The starting design is a 124-residue nanobody modelled against acyl carrier protein from Aliiroseovarius. Structures and outcomes are computed rather than measured, and every call on binding traces to a prediction about the interface.

Target sequence: MTSISDQLRQFIAEETGMSDDEFQNDTQLFSEGYIDSFTMTAVVAFIEETYEVDIPQSEITLENFDTIDNMTAFITRAKG

Starting design: QVQLQQSGGGLVQAGGSLRLSCAASGRIDSSDDTGWFRQAPGKEREFVGGIYAVDGSTTYADSVRGRFTISRDDAKATVYLQMNSLKPEDTAVYYCATIKLPLRDGELYYYAIWGQGTQVTVSS

Numbering runs sequentially along each chain, with no antibody scheme. The binder's D33 (CDR1), F47 (framework), Y52 and T59 (CDR2) and I99 (CDR3) surround target F38, which sits in a helix. D33 also hydrogen-bonds to target S37, and Y52 to target D36. The binder's framework F37 and W114 rest on target T41. CDR3 reaches across target F30 and the stretch from Q57 to E63, pairing its backbone with target I60. Substitutions always refer to the binder, and each mutant is built on the best design so far, the incumbent.

Mutant Y52->H/I99->V gives a predicted affinity loss. In CDR2, H52 still touches target F38 but lacks the tyrosine's hydrogen bond to target D36. In CDR3, valine is a carbon shorter than isoleucine and reaches only target T41, giving up S37 and F38. Thinner coverage of this helix is a plausible cause, though either substitution could be responsible.

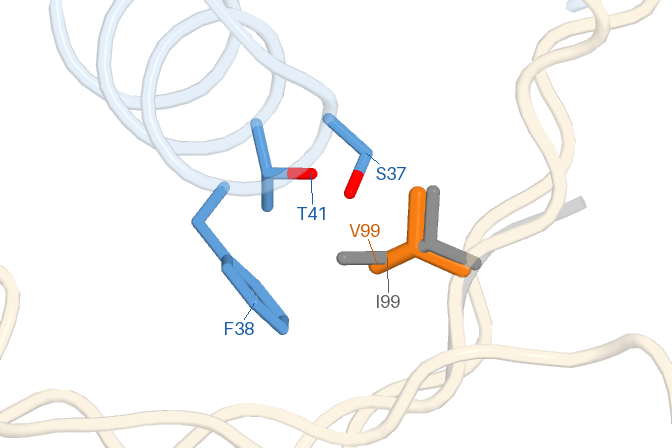
I99->V beside target S37, F38 and T41, with the old side chain in gray, the new one in orange and target residues in blue. In every panel, a dashed line is a polar contact in that particular model; the text follows the consensus of the predictions, so the two can differ.

After L108->T/Y110->F, the binder is expected to gain affinity over the incumbent. Both positions lie in CDR3. Without its hydroxyl, residue 110 gives up its hydrogen bond and packing with target T41, and the ring now meets target F30 and L62 as well as M40 and I60. That greasy setting probably suits phenylalanine. T108 loses target F30 but pairs its backbone with target L62, while the binder's E107 gains hydrogen bonds to the backbone of target L62 and E63. This mutant becomes the incumbent.

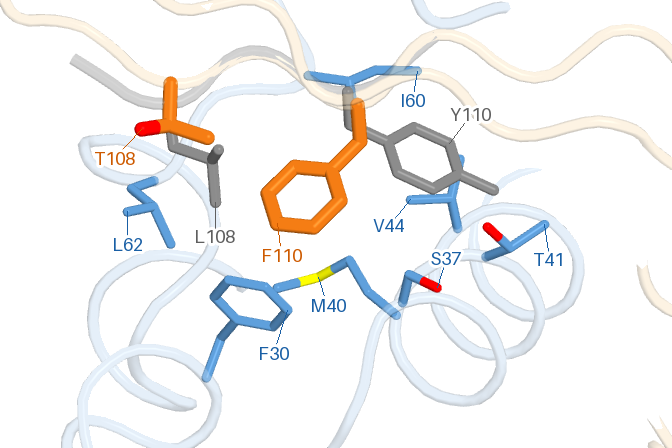
Y110->F and L108->T among target F30, M40, T41, I60 and L62.

Predicted affinity following Y109->H/A112->P turns out lower. In CDR3, H109 touches target S58 and T61 just as tyrosine does, and P112 keeps the backbone hydrogen bond to target Q57 while adding contact with I60. Elsewhere some contacts form and others go, including the binder's I99 against target T41. Proline may strain the loop, but the contacts offer no clear explanation.

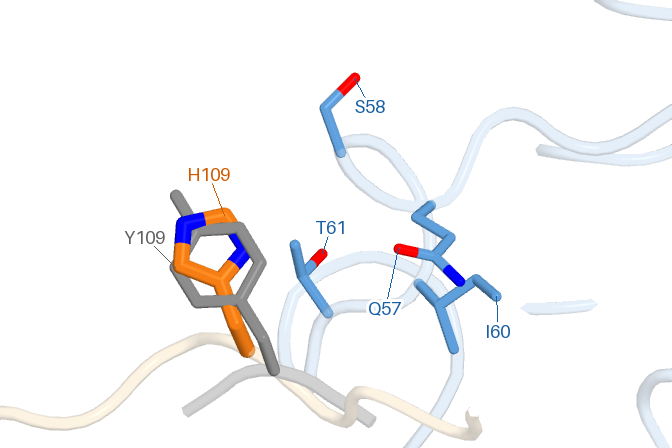
Y109->H beside target Q57, S58, I60 and T61.

Mutant Y52->F/Y109->H/A112->P shows a predicted affinity loss. F52 stays against target D36 and F38 without the hydrogen bond to D36, and H109 keeps target T61 but leaves S58. The binder's L101 also slips off target F30, and E107 loses its bond to the backbone of target L62. The CDR3 pair fares worse without the substitution at 52 too, so this says little about F52.

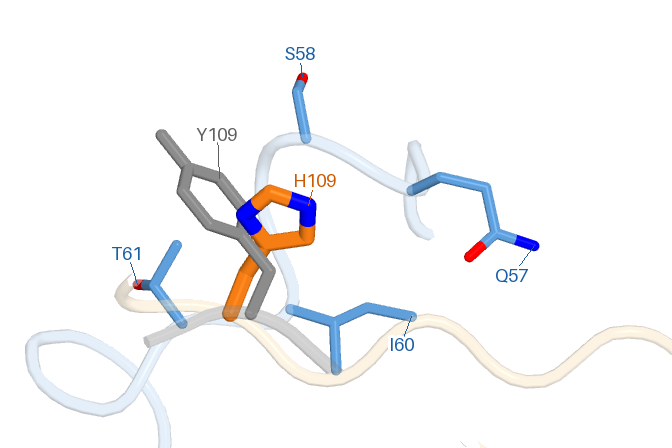
Y109->H with target S58 and T61 and their neighbours Q57 and I60.

After Y52->F/R104->V/T108->L, the model gives the binder a gain in affinity over the incumbent. The restored L108 regains target F30 and keeps the backbone pairing with target L62, so that pairing does not require threonine. F52 lies against target D36 and F38, and the lost hydrogen bond appears dispensable. Neither arginine nor valine at CDR3 position 104 makes lasting contact with the target. Fuller hydrophobic packing at 108 is a reasonable but untested explanation. All three substitutions carry forward in the new incumbent.

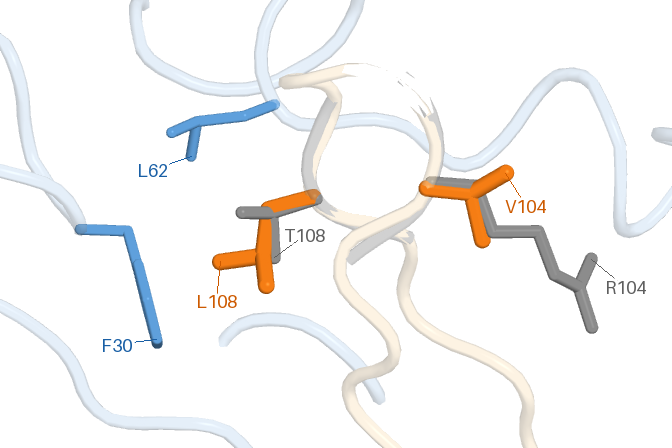
T108->L and R104->V, shown with target F30 and L62.

Computed affinity following F110->Y/Y111->W/A112->M is much lower. Y110 hydrogen-bonds to target T41 and the backbone of S37, but leaves target F30, T61 and L62. W111 touches target Q57 as before, and M112 adds packing against target T41, V44 and I60. Meanwhile the binder's I99 loses target S37 and T41. The new contacts apparently fail to pay for those displaced.

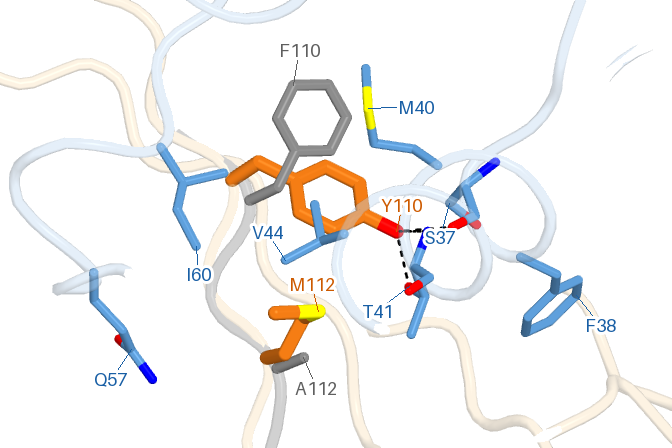
F110->Y and A112->M among target S37, M40, T41, V44, Q57 and I60.

Mutant T34->I/Y109->T/F110->I lands at roughly predicted parity, and the incumbent stays. Position 34 in CDR1 only grazes target F38 with either side chain. T109 largely gives up the tyrosine's packing on target S58 and T61. I110 loses target T61 and L62 but holds F30, M40 and the backbone pairing with I60. This suggests that a nonpolar side chain at 110 can serve without being aromatic.

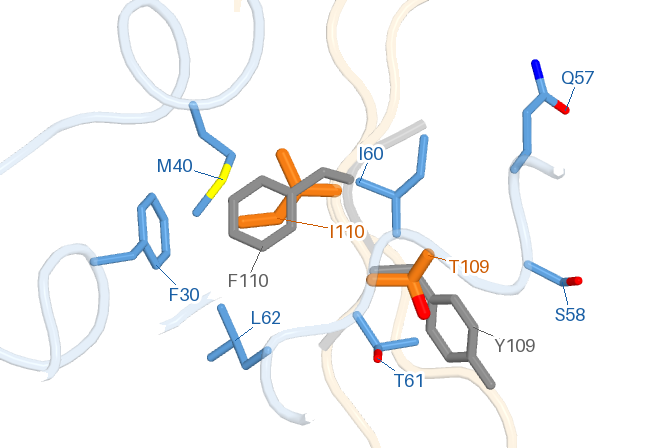
F110->I and Y109->T near target F30, M40, S58, I60, T61 and L62.

After Y109->H/A112->P, now on the incumbent carrying F52, V104 and L108, the binder is predicted to lose affinity. H109 preserves contact with target S58 and T61, but P112 touches target T41 and no longer hydrogen-bonds to Q57. The salt bridge from the binder's framework R45 to target E49 also goes, as does the contact of L101 with target F30. The pair is disfavored on both backgrounds, possibly because proline restricts the backbone, though histidine's share is unknown.

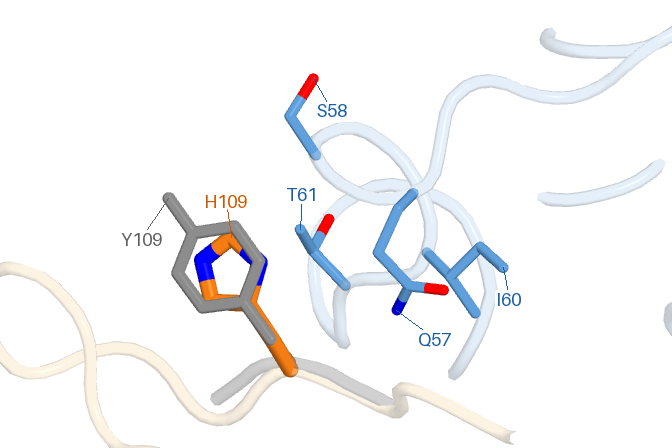
Y109->H alongside target Q57, S58, I60 and T61.

Predicted affinity following D33->N/F52->P/Y111->P falls sharply. The model finds no reliable placement for the binder, so new contacts cannot be read. In the incumbent, D33 hydrogen-bonds to target S37, F52 covers target F38 and Y111 rests on target Q57. Replacing the two aromatics with proline removes packing surface and backbone NH groups, and may distort both CDR2 and CDR3.

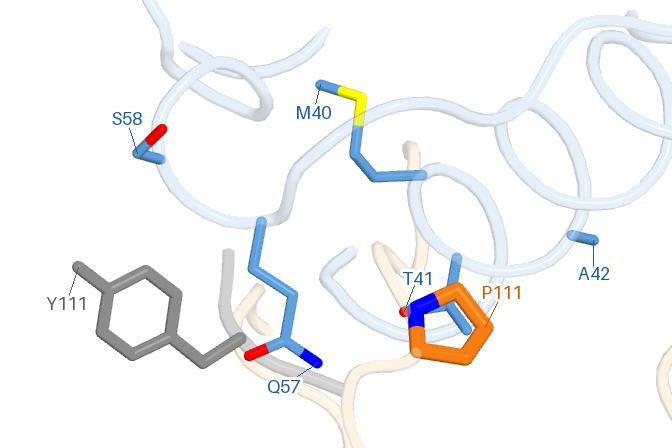
Y111->P laid onto the incumbent's pose, with target M40, T41, Q57 and S58.

Mutant G50->L/T59->R brings a large predicted affinity loss, again without a trustworthy pose. Both positions are in CDR2, where G50 just brushes target F38 and T59 lies against it. Leucine may fill space that the target's ring needs, and a long, charged arginine may be a poor neighbour for it.

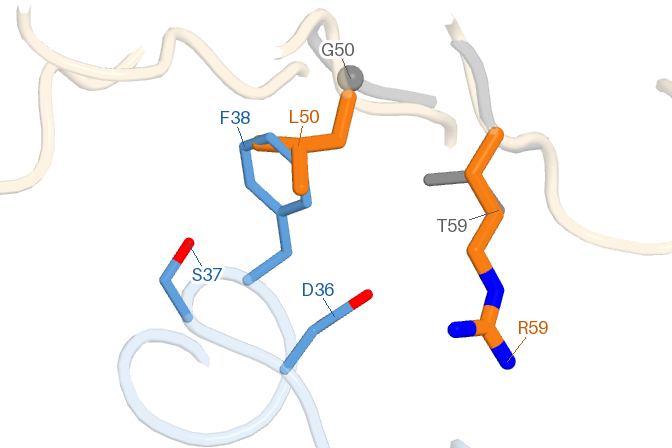
T59->R and G50->L laid onto the incumbent's pose, beside target D36, S37 and F38.

After G50->F/E107->Y/A112->S, the binder is expected to fall far below the incumbent in affinity, and no dependable complex emerges. Phenylalanine at 50 could crowd target F38. Tyrosine at 107 removes a charge close to the like-charged target E63, but also the carboxylate that bonds to the backbone of target L62 and E63. Serine at 112 is a small change at a residue that holds target Q57 through its backbone.

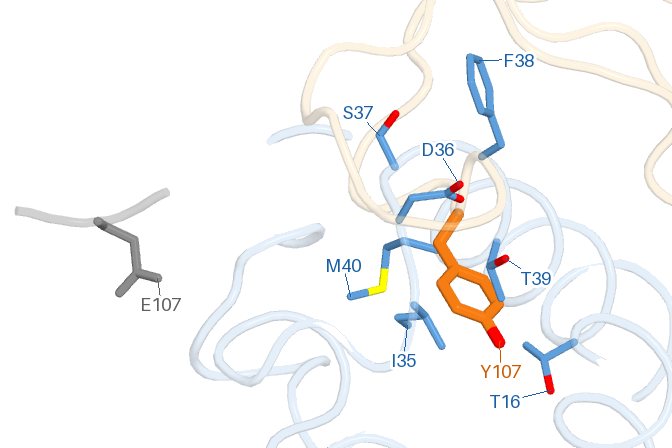
E107->Y laid onto the incumbent's pose, with target D36, S37, F38 and M40.

Modelled affinity following L101->I/L108->Q/Y111->N comes out lower. All three lie in CDR3. I101 keeps target F30 but loses S37. Q108 abandons target F30 and L62, backbone pairing included, and only skims T61. N111 gains a hydrogen bond to target Q57, while the binder's Q39 and R45 lose their links to target E49. A long polar side chain at 108 probably suits the greasy patch poorly.

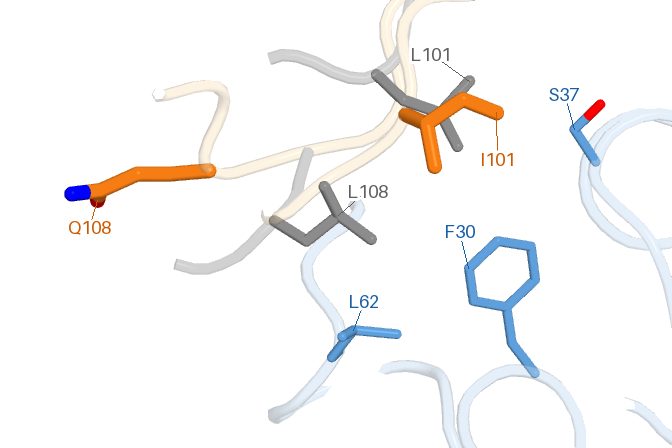
L108->Q and L101->I beside target F30, S37 and L62.

Mutant G35->S/F52->L/L108->F carries a steep predicted affinity loss and cannot be placed with confidence. G35 in CDR1 sits at the edge of target F38, where serine adds bulk. L52 removes a flat ring from beside the same residue, and F108 asks target F30 and L62 to accept something larger than leucine. Any of these might disturb the fit.

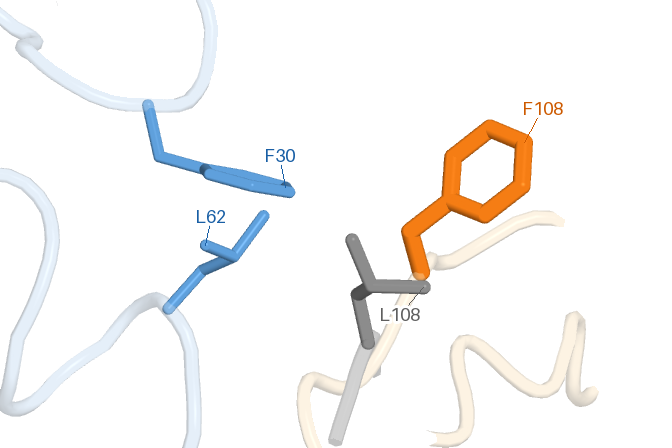
L108->F with target F30 and L62.

After F52->Y/F110->Y, the predicted affinity drops far below the incumbent's. The only additions are two hydroxyls. Y52 recovers its hydrogen bond to target D36 and keeps its packing. Y110, however, leaves target F30, T61 and L62 for T41 and Q57, and loses the backbone pairing with I60. The binder's E107 also releases the backbone of target E63. Since the disruption centres on CDR3, position 110 is the likelier cause.

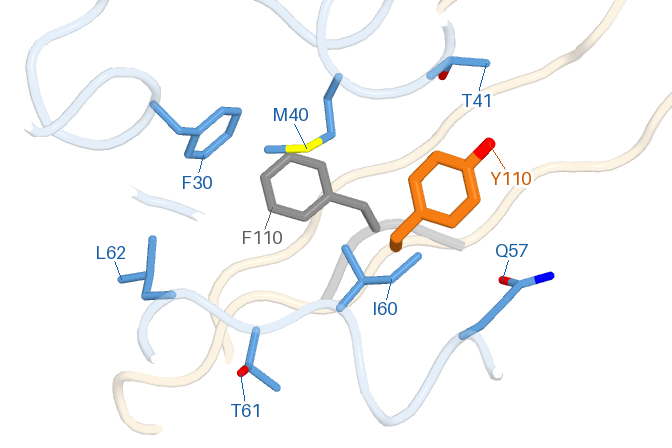
F110->Y among target F30, M40, T41, Q57, I60, T61 and L62.

Computed affinity following T34->N/E107->Y/F110->Y turns out far lower. N34 remains marginal to target F38, and Y107 makes no sustained contact, forfeiting the glutamate's bonds to the target backbone. Y110 again hydrogen-bonds to target T41 and leaves F30 and L62, while the binder's L108 loses its pairing with target L62. The recurring shift suggests that the hydroxyl draws the ring away from a better hydrophobic seat.

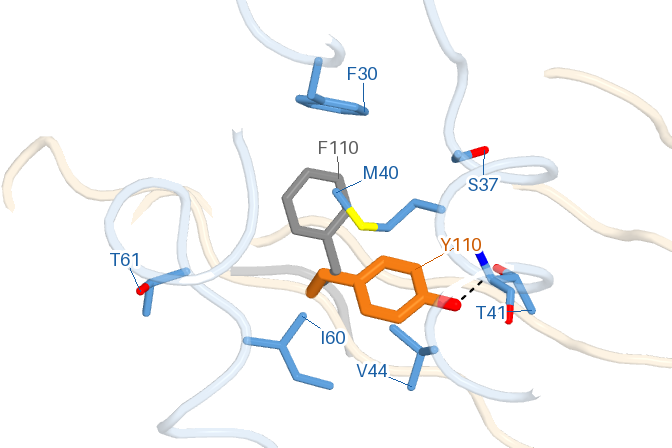
F110->Y with target F30, S37, M40, T41, I60 and T61.

Mutant G50->A/I51->G/I99->T yields a large predicted affinity loss, with no credible pose. Alanine adds a methyl beside target F38. I51 in CDR2 hardly meets the target, but glycine there may loosen the binder's own fold. Threonine at 99 puts a smaller, polar group where isoleucine packs against target S37, F38 and T41.

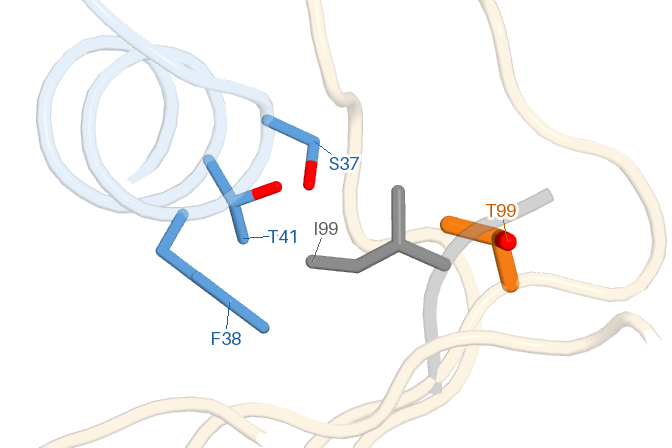
I99->T laid onto the incumbent's pose, beside target S37, F38 and T41.

After G35->R/G50->E/I51->A, the binder is predicted to lose much of the incumbent's affinity, and its placement is again uncertain. Both glycines border target F38 and now carry long, charged side chains, while A51 trims a likely structural residue. Crowding and buried charge around the target's ring are plausible causes.

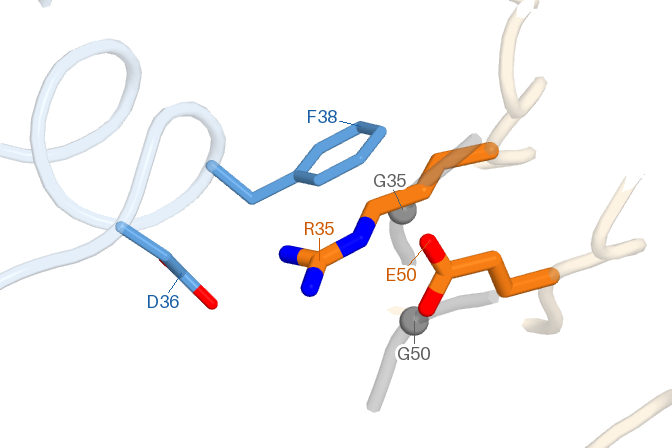
G35->R and G50->E near target D36 and F38.

The best design overall is the incumbent produced by Y52->F/R104->V/T108->L. With leucine back at 108, it differs from the start by Y52->F/R104->V/Y110->F. Its modelled interface is confident, and its predicted binding is far better than the starting design's.

Final design: QVQLQQSGGGLVQAGGSLRLSCAASGRIDSSDDTGWFRQAPGKEREFVGGIFAVDGSTTYADSVRGRFTISRDDAKATVYLQMNSLKPEDTAVYYCATIKLPLVDGELYFYAIWGQGTQVTVSS

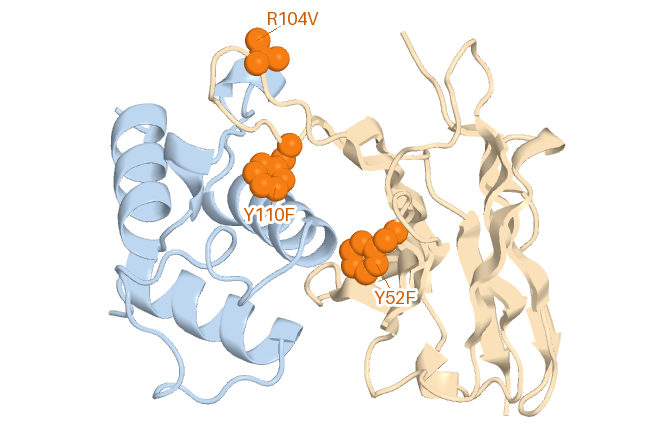
The whole final complex, with the target in pale blue, the binder in pale orange and side chains that differ from the start as orange spheres.

For this target, the predictions favor close, mostly nonpolar packing on two patches. Around target F38, they favor the binder's F37, F47, F52, T59 and I99, with D33 bonding to target S37 and glycine leaving room at 35 and 50. On target F30, M40 and L62, they favor a hydroxyl-free hydrophobe at binder position 110, phenylalanine or possibly isoleucine, supported by leucines at 101 and 108. Polar contacts complete the fit: the binder's CDR3 backbone bonds to target Q57, I60 and L62, its E107 to the backbone of target L62 and E63, and its Q39 and R45 to target E49.

The predictions argue against tyrosine at binder position 110, replacing either glycine beside target F38, shrinking I99, exchanging E107 for tyrosine, and proline at 52, 111 or 112. No substitution is tested alone, so these are patterns across mutants. The most consistent lesson is that an extra side-chain hydrogen bond does not appear to repay the loss of hydrophobic packing here.